The binder covers a largely helical surface of chorismate mutase, where acidic and basic side chains lie among exposed leucines, isoleucines and methionines. It is an antibody Fv, and its residues are marked VH or VL throughout, while unmarked residues belong to the target. Numbering runs sequentially along each chain. All structures and effects on binding described here come from computational prediction, not from experiment.

Target sequence: MESQLLYLSDLNFNLEVWKRELKFQESEMDYFEEKLEHVAIRNMGSDIMRQLESFQNKIIREREVMGHLRHRIRMKKREIAQAKYNNNSEVKFHEKQVLLKDEMKIFVKMHYDLKEDMMDFFLKYL

Starting design: VH: QVQLVQSGAEVKKPGASVKVSCKAFGYTFTESILHWVRQAPGQGLEWVGWINPYNGNTNYAQKFQGRVTMTRDTSISTAYMELSRLRSDDTAVYYCARGHRIYWAIGIWGQGTMVTVSS VL: DIQMTQSPSSVSASVGDRVTIACRASESIGIIVNWYQQRPGKAPQLLIYANSRLESGVPSRFSGSGSGTDFTLTINSLQPEDFATYYCQQSRNGITTFGGGTKLEIK

This is the structural model for those sequences.
């Protein structure tokens, strides 16, 4: 019983870490959106605007993925809270969270790559 | 408060020109694109163009190329749209509007200026 | 210039209904579409930007979605204050176009 509660607590800790990571990455996207606006005002031209619009589309798509991940984290936290209240110990919580862990890794990589590309763009045009 | 205040209604004859003004309050005039959008009675929104008040650059809808001129005076935070060789189908309310956020959204709109073109 | 074809041009619905308004671009524009609400005699107001993000103060019964050429605005549980005309807007390459509008009448 005690070890099962610690196991669920470990899963909840990972969910909290991922929640904080997504919040930080969201703030980085907010900052980059502002910088793209500054580039747009200074550099209204066809080629620059095409690149800028490409970044805007990628940010929108990233925010959609963030939204889905944030929702899944919230639902998982509710499930774990209910299991702790009912003293349930389901190995399936761990298996499902491995899938979410993999999606978080993919998203973090995608975010990092986009950030690097946008920083290079800002060095040219900001 | 952020506000755009436009000049008053105008009545013009075909072939004349009209110049509508738009004065900005409550924000740094040179930091946002300013759009001009018109709406004929009972009709939808039609984009005329934008001006970048920072550098004076403009971009016009193809339909208005050669008839519209957009200018600004940064010392009085005022933008202008001049439409020449007026026709009866230019009868519309003309709005100026501030670019709100990135993604080309349009946030704050002026009250509109009715321009009536009739013989 | 990219054309935005909006449908239906008008719709009658009752309070509590779900309404969907469609907007189709003449060519693929990515996912950047903005939506406006215009009440009779008033200037338009921004409702949704960047496809699905609600402007501050906009109720959660409004939602936007789409990509490429096809975009939708959905109003869940229609309220009396939602009686207005709705417009989509795109601005690819700095050239802005609006849809033709959808007039929503509450019956």
């Amino acid at each position: 019983m005690e070890s099962q509660l610690l196991y669920l607590s470990d899963l909840n800790f990972n969910l909290e870490v991922w929640k904080r990571e997504l919040k930080f990455q969201e703030s980085e996207m907010d900052y980059f959106e502002e910088k793209l606006e500054h580039v747009a005002i200074r550099n209204m031209g066809s080629d620059i605007m095409r690149q800028l619009e490409s970044f805007q589309n990628k940010i929108i798509r990233e925010r959609e993925v963030m939204g889905h991940l944030r929702h899944r984290i919230r639902m998982k936290k509710r499930e774990i809270a209910q299991a702790k209240y009912n003293n349930n110990s389901e190995v399936k919580f761990h298996e499902k969270q491995v899938l979410l862990k993999d999606e978080m890794k993919i998203f973090v990589k995608m975010h990092y790559d986009l950030k690097e590309d946008m920083m290079d763009f800002f060095l040219k045009y900001l | 408060q952020v506000q755009l205040v436009q000049s008053g209604a105008e009545v013009k004859k075909p072939g004349a020109s009209v110049k509508v003004s738009c004065k900005a309050f409550g924000y740094t005039f040179t930091e946002s694109i300013l759009h001009w959008v018109r709406q004929a009675p009972g009709q939808g929104l039609e984009w005329v163009g934008w001006i970048n008040p920072y550098n004076g650059n403009t971009n016009y809808a193809q339909k208005f190329q050669g008839r519209v001129t957009m200018t600004r005076d940064t010392s009085i935070s005022t933008a202008y749209m001049e439409l020449s060789r007026l026709r009866s189908d230019d009868t519309a309310v003309y709005y100026c509007a501030r670019g709100h956020r990135i993604y080309w959204a349009i946030g704050i709109w002026g009250q509109g200026t009715m321009v009536t073109v009739s013989s | 210039d990219i054309q935005m074809t909006q449908s239906p041009s008008s719709v009658s619905a009752s309070v509590g209904d779900r309404v969907t308004i469609a907007c189709r671009a003449s060519e693929s524009i990515g996912i950047i579409v903005n939506w406006y609400q215009q009440r009779p005699g008033k200037a338009p107001q921004l409702l949704i930007y960047a496809n699905s993000r609600l402007e501050s103060g906009v109720p959660s019964r409004f939602s936007g979605s789409g990509s490429g050429t096809d975009f939708t605005l959905t109003i869940n549980s229609l309220q009396p204050e939602d009686f207005a005309t709705y417009y989509c807007q795109q601005s690819r390459n700095g050239i802005t176009t609006f849809g033709g509008g959808t007039k929503l009448e509450i019956k």

Each mutant is made from, and compared with, the best design so far, called the parent.

## VL Asn51His

VL Asn51His lowers predicted affinity. Histidine forms a hydrogen bond to Glu64, which the asparagine only grazes, but VH Trp104 loses its contact with Met44 and VL Ile31 its backbone hydrogen bond to Asn57. These losses may outweigh the gain.

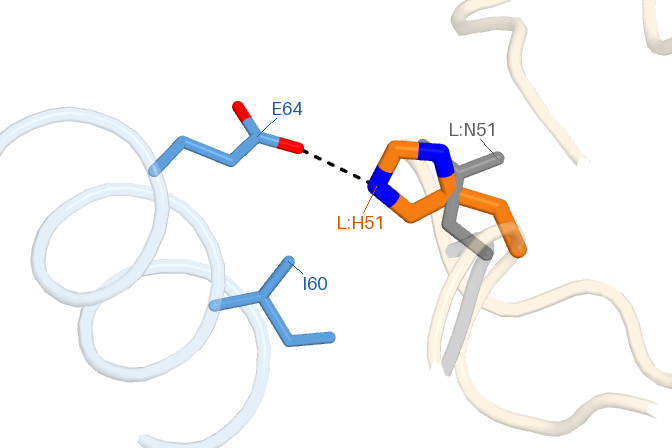
VL Asn51His, with the old side chain in gray, the new one in orange, and target Ile60 and Glu64 in blue. Throughout, dashed lines are the polar contacts of just the one model drawn; some don't hold up in repeat predictions, and the text doesn't count them.

## VH Tyr103Thr

With VH Tyr103Thr, predicted affinity is far lower. The tyrosine hydrogen-bonds to Glu33 and lies against Glu33, Gln56 and Ile60. Threonine is probably too short to span this patch, although the mutant cannot be placed reliably.

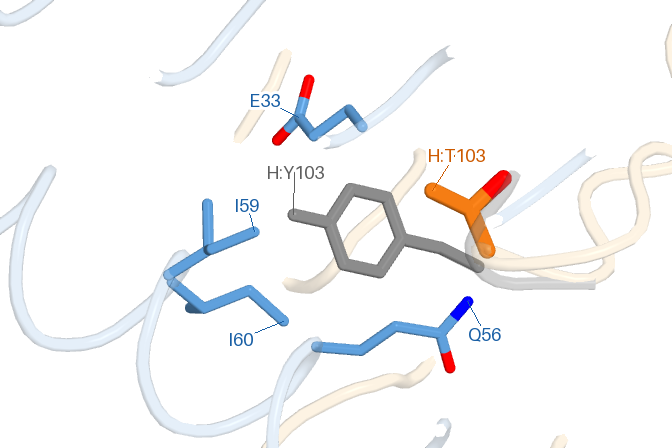
VH Tyr103Thr laid onto the parent's pose, beside Glu33, Gln56 and Ile60.

## VL Arg53Thr

Predicted affinity is lower for VL Arg53Thr. The arginine forms a salt bridge with Glu33 and rests against Arg63 despite their like charges. The mutant's pose is uncertain, but losing the bridge is a plausible cost.

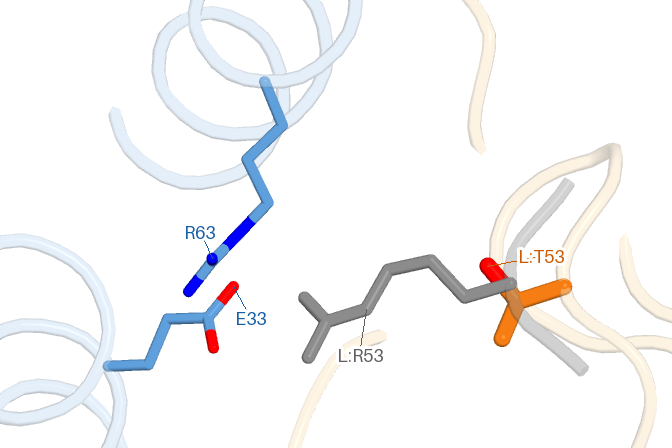
VL Arg53Thr near Glu33 and Arg63.

## VH Asn52Val and Trp104Leu

Together, VH Asn52Val and VH Trp104Leu leave predicted affinity about the same, so the parent stays. Valine packs against Ile41, whereas asparagine hydrogen-bonds to its backbone. Leucine keeps the tryptophan's contact with Met49 but not those with Met44 and Gln56. A new backbone hydrogen bond from VH Ile102 to Glu37 may help compensate.

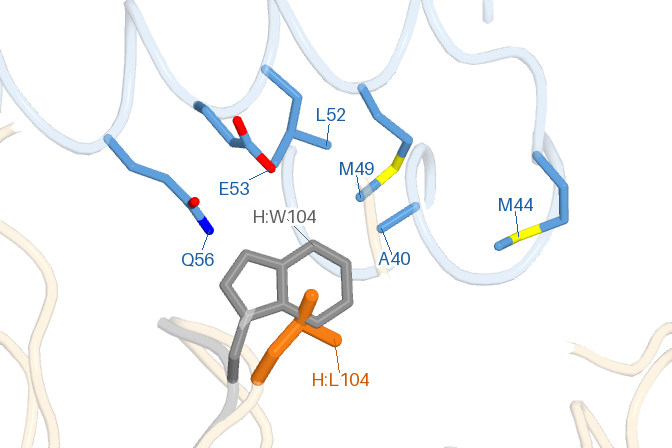
VH Trp104Leu among Met44, Met49, Leu52 and Gln56.

## VL Arg92Leu and Asn93Ser

VL Arg92Leu with VL Asn93Ser gives similar predicted affinity and is not kept. The first swap removes a positive charge near Arg50, while the second gives up a hydrogen bond to Arg50 and retains the backbone bond to Glu53. Relieved repulsion and lost bonding may cancel.

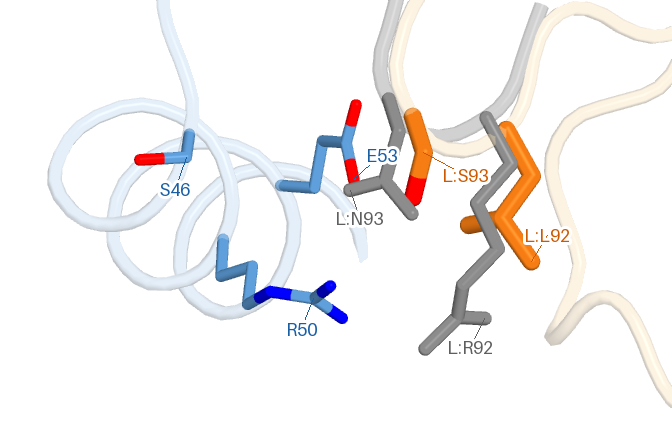
VL Arg92Leu and VL Asn93Ser beside Arg50 and Glu53.

## VH Ser32Trp and Tyr103Ser

The mutant carrying VH Ser32Trp and VH Tyr103Ser has much lower predicted affinity. No dependable pose emerges. In the parent, VH Ser32 only brushes Ile41, so removal of the well-packed tyrosine is the likelier cause, though the bulky tryptophan may contribute.

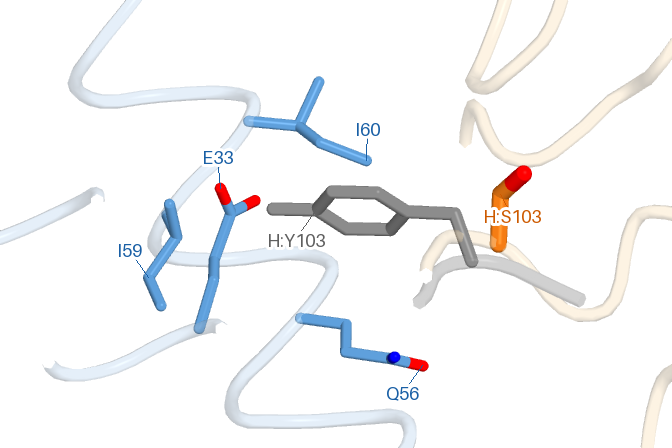
VH Tyr103Ser near Glu33, Gln56 and Ile60.

## VH Tyr103Lys

VH Tyr103Lys sharply lowers predicted affinity. Lysine could in principle pair with Glu33, yet the modelled complex has no trustworthy arrangement. A flexible positive side chain seems a poor substitute for a flat ring against Gln56 and Ile60.

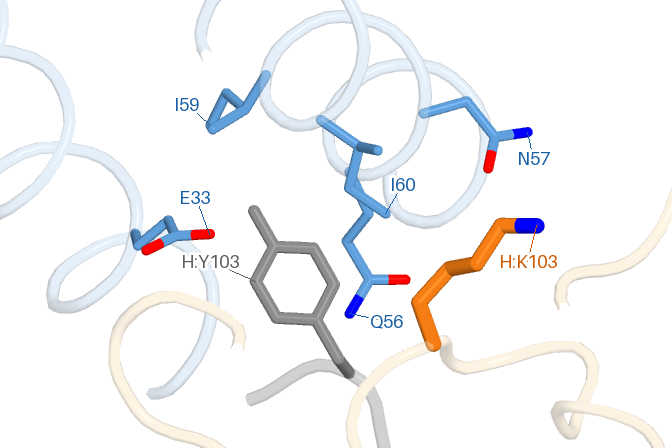
VH Tyr103Lys with Glu33, Gln56, Asn57 and Ile60.

## VL Asn51Gly

After VL Asn51Gly, predicted affinity is lower. Glycine makes no lasting contact with the target, but the asparagine's touch on Glu64 is itself marginal, so the contacts do not explain the result.

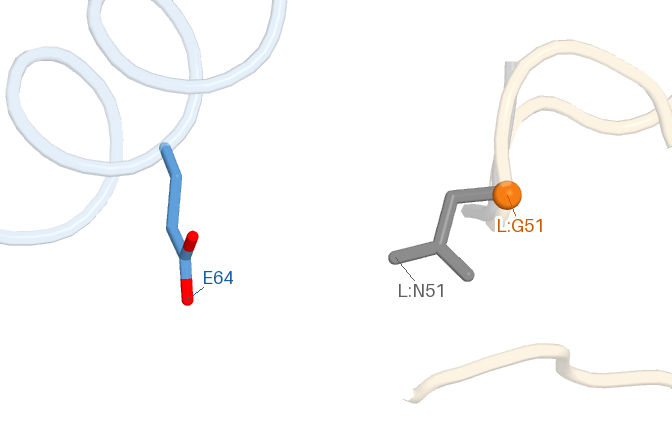
VL Asn51Gly beside Glu64.

## VL Asn93Glu

Predicted affinity is higher with VL Asn93Glu, and this mutant becomes the parent. Glutamate replaces a hydrogen bond to Arg50 with a salt bridge and packing, while keeping the backbone bond to Glu53. Neighbouring VL Arg92 also gains a salt bridge with Glu53. The gain probably reflects this matching of opposite charges between loop and helix.

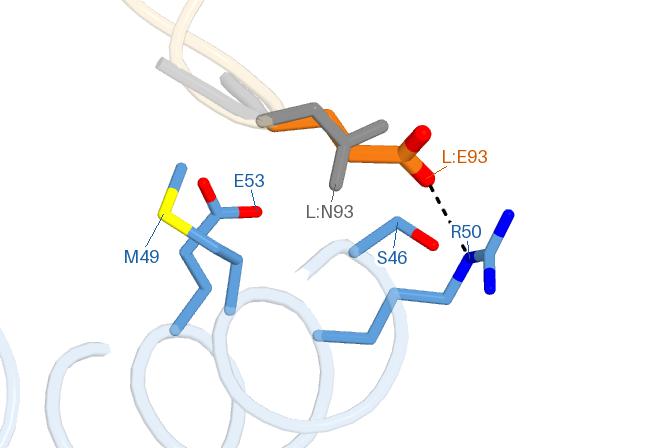
VL Asn93Glu near Met49, Arg50 and Glu53.

## VH Trp104Glu

VH Trp104Glu gives lower predicted affinity. Tryptophan lies against Met44 and Met49, whereas glutamate merely skims Leu52 and Gln56, and VL Glu93 also loses its packing against Arg50. A carboxylate is costly to strip of water and probably suits the nonpolar methionines poorly.

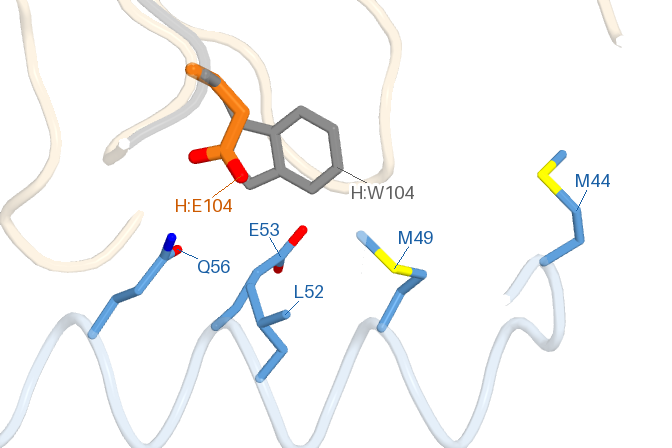
VH Trp104Glu among Met44, Met49, Leu52 and Gln56.

## VH Tyr103Trp and VL Ser91Gly

Combining VH Tyr103Trp with VL Ser91Gly makes predicted affinity far lower. The pose is unresolved. Tryptophan is aromatic but larger than tyrosine and lacks its hydroxyl, so it may fit badly beside Glu33. The serine scarcely reaches Glu53, but glycine could loosen its loop, and the two effects cannot be separated.

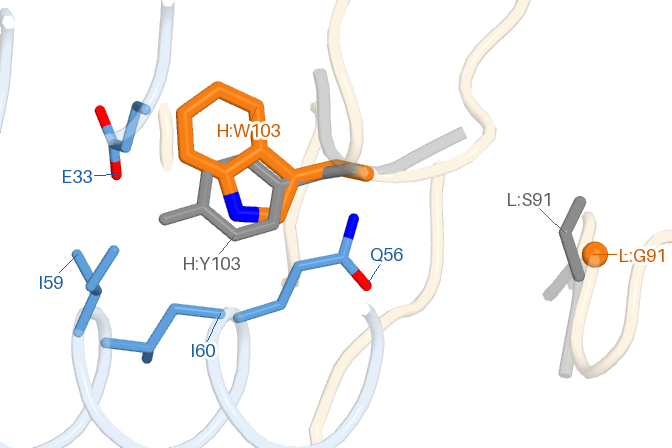
The VH Tyr103Trp and VL Ser91Gly mutant, with Glu33, Gln56 and Ile60.

## VL Ile29Gly and Gly30Asn

VL Ile29Gly and VL Gly30Asn together give higher predicted affinity, and both pass into the parent. VL position 29 makes no persistent target contact before or after. At VL position 30, a faint touch on Asn57 becomes a backbone hydrogen bond, with added packing against Ser54. Elsewhere, VH Trp104 gains contacts with Glu53, while VL Ile31 loses its bond to Asn57 and its packing against Ile60. The loop appears to resettle, and neither swap can be credited alone.

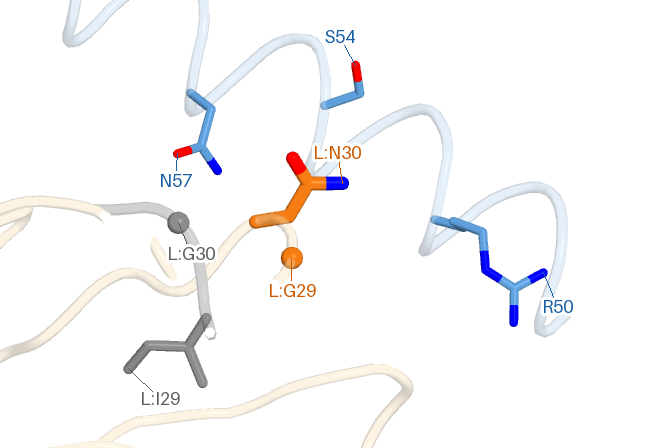
VL Ile29Gly and VL Gly30Asn near Arg50, Ser54 and Asn57.

## VH Glu31His and Ile33Leu

Predicted affinity is essentially unchanged by VH Glu31His with VH Ile33Leu, and the parent is retained. Histidine, like glutamate, stays at the fringe near Ile41, and also grazes Glu37. Leucine rests against Ile41 as isoleucine does, consistent with the neutral outcome.

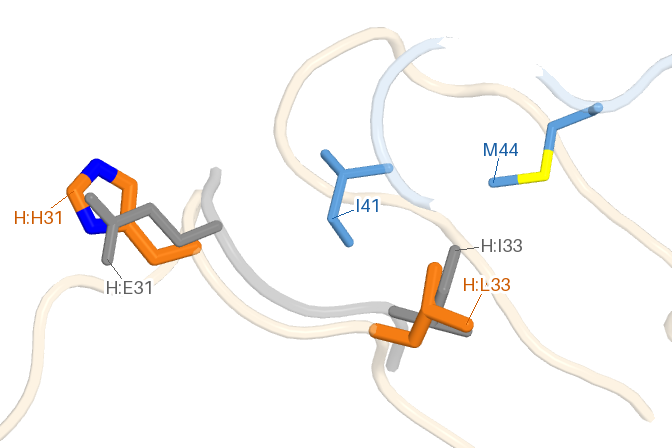
VH Glu31His and VH Ile33Leu beside Ile41 and Met44.

## VH Ile33Leu and Arg101Ser

Pairing VH Ile33Leu with VH Arg101Ser yields higher predicted affinity, and both are carried forward. Leucine preserves the Ile41 contact, while serine exchanges the arginine's salt bridge and packing with Glu37 for a backbone hydrogen bond. VH Glu31 now hydrogen-bonds to and packs against His38, and VH Ile102 reaches Leu36, although VH Trp104 loses Met44 and Glu53. The smaller serine may let the loops seat more favorably, but its effect is not isolated.

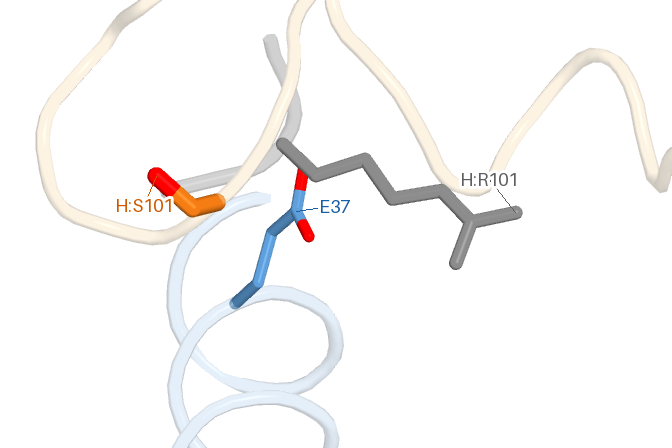
VH Arg101Ser beside Glu37.

## VH Trp104Gln

For VH Trp104Gln, predicted affinity is lower. In this parent the tryptophan covers Met49 and Leu52, whereas glutamine hardly meets Met49. The contacts of VH Glu31 with His38 also disappear. As with glutamate, a polar side chain seems unable to replace hydrophobic packing here.

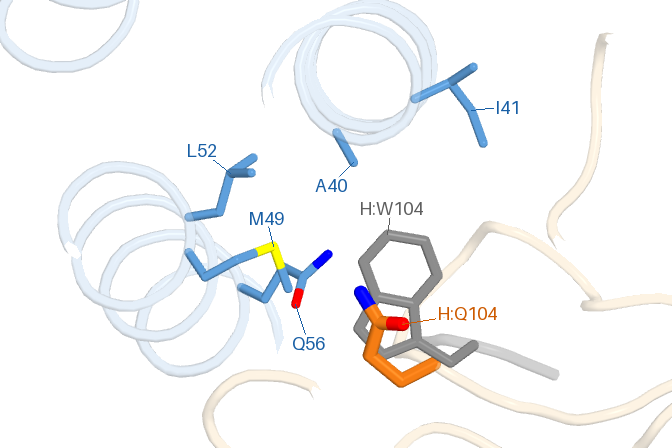
VH Trp104Gln near Met49, Leu52 and Gln56.

## VH Ile102Val

VH Ile102Val results in lower predicted affinity. Valine keeps Leu36, Glu37 and the backbone bond to Gln56, and adds Glu33, but no longer packs against Leu52 or Gln56. VH Glu31 also loses His38, and VH Tyr54 loses Arg42. Despite new VL contacts, the reach of isoleucine's extra carbon appears to matter.

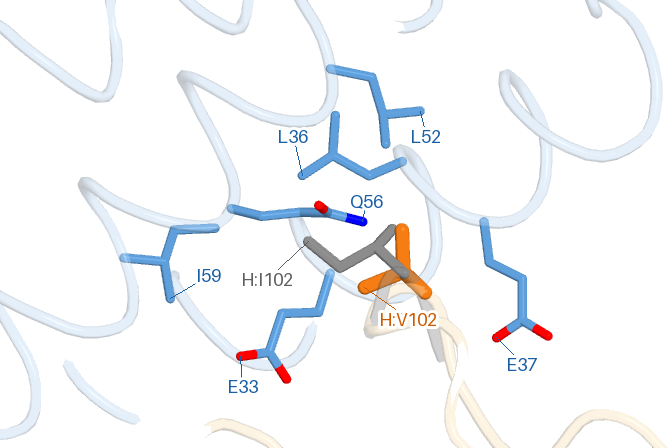
VH Ile102Val among Glu33, Leu36, Glu37, Leu52 and Gln56.

## VH Ser101His and VL Asn30Lys

With VH Ser101His and VL Asn30Lys, predicted affinity is lower. Histidine adds a backbone bond to Gln56 and packing against Glu37, Ala40 and Ile41. Lysine rests against Asn57 but lacks the hydrogen bonds that this parent's asparagine makes to Glu53 and Asn57. VH Glu31 loses His38 and VH Ile102 loses Leu52. The losses may outweigh the gains, and either swap could be responsible.

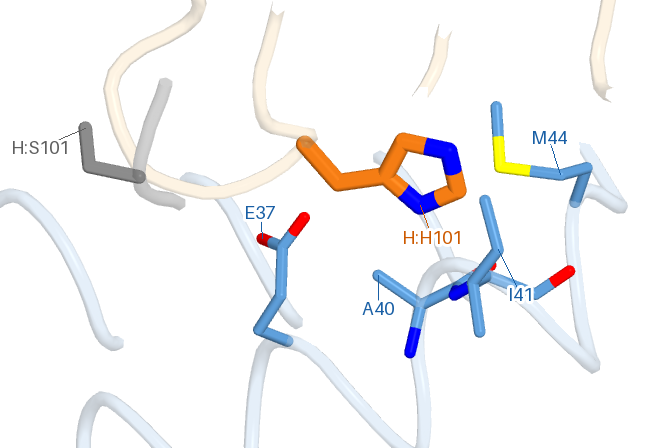
VH Ser101His near Glu37, Ala40 and Ile41, with the parent laid onto the mutant's pose.

## The overall best design

The best design carries VH Ile33Leu and VH Arg101Ser, along with VL Ile29Gly, VL Gly30Asn and VL Asn93Glu. Its predicted affinity is far higher than that of the start, and its interface is modelled with moderate confidence.

Final design: VH: QVQLVQSGAEVKKPGASVKVSCKAFGYTFTESLLHWVRQAPGQGLEWVGWINPYNGNTNYAQKFQGRVTMTRDTSISTAYMELSRLRSDDTAVYYCARGHSIYWAIGIWGQGTMVTVSS VL: DIQMTQSPSSVSASVGDRVTIACRASESGNIIVNWYQQRPGKAPQLLIYANSRLESGVPSRFSGSGSGTDFTLTINSLQPEDFATYYCQQSREGITTFGGGTKLEIK

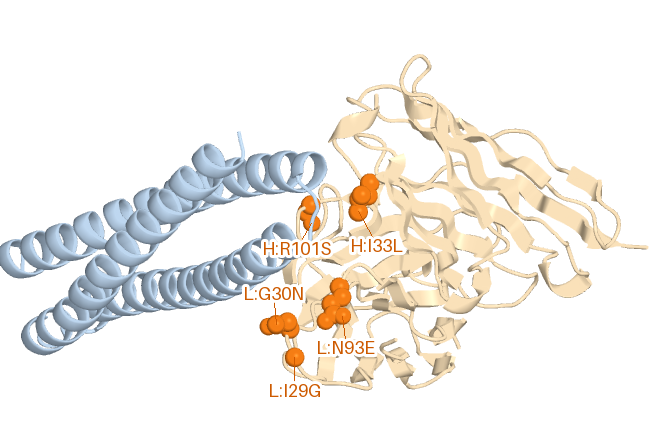
The whole final complex, with the target in pale blue, the binder in pale orange, and side chains that differ from the start as orange spheres.

Against this surface, the predictions favor an interface built around the third VH hypervariable loop. Tyrosine at VH 103 bonds to Glu33 and covers Gln56 and Ile60, and every mutant replacing it has far lower predicted affinity. Isoleucine at VH 102 spans Leu36 and Leu52. VH 104 calls for a hydrophobic side chain against Met49: tryptophan serves, and leucine is tolerated in a double mutant.

Around this core, the predictions favor arginine at VL 53, opposite Asp30 and Glu33, and glutamate at VL 93, although its bridge to Arg50 is not among the final design's main contacts. As parts of paired swaps, they also favor serine at VH 101 beside Glu37 and asparagine at VL 30, bonding to Glu53 and Asn57. They argue against replacing VH Tyr103, shortening VH Ile102, putting glutamate or glutamine at VH 104, or exchanging VL Asn51 for histidine or glycine.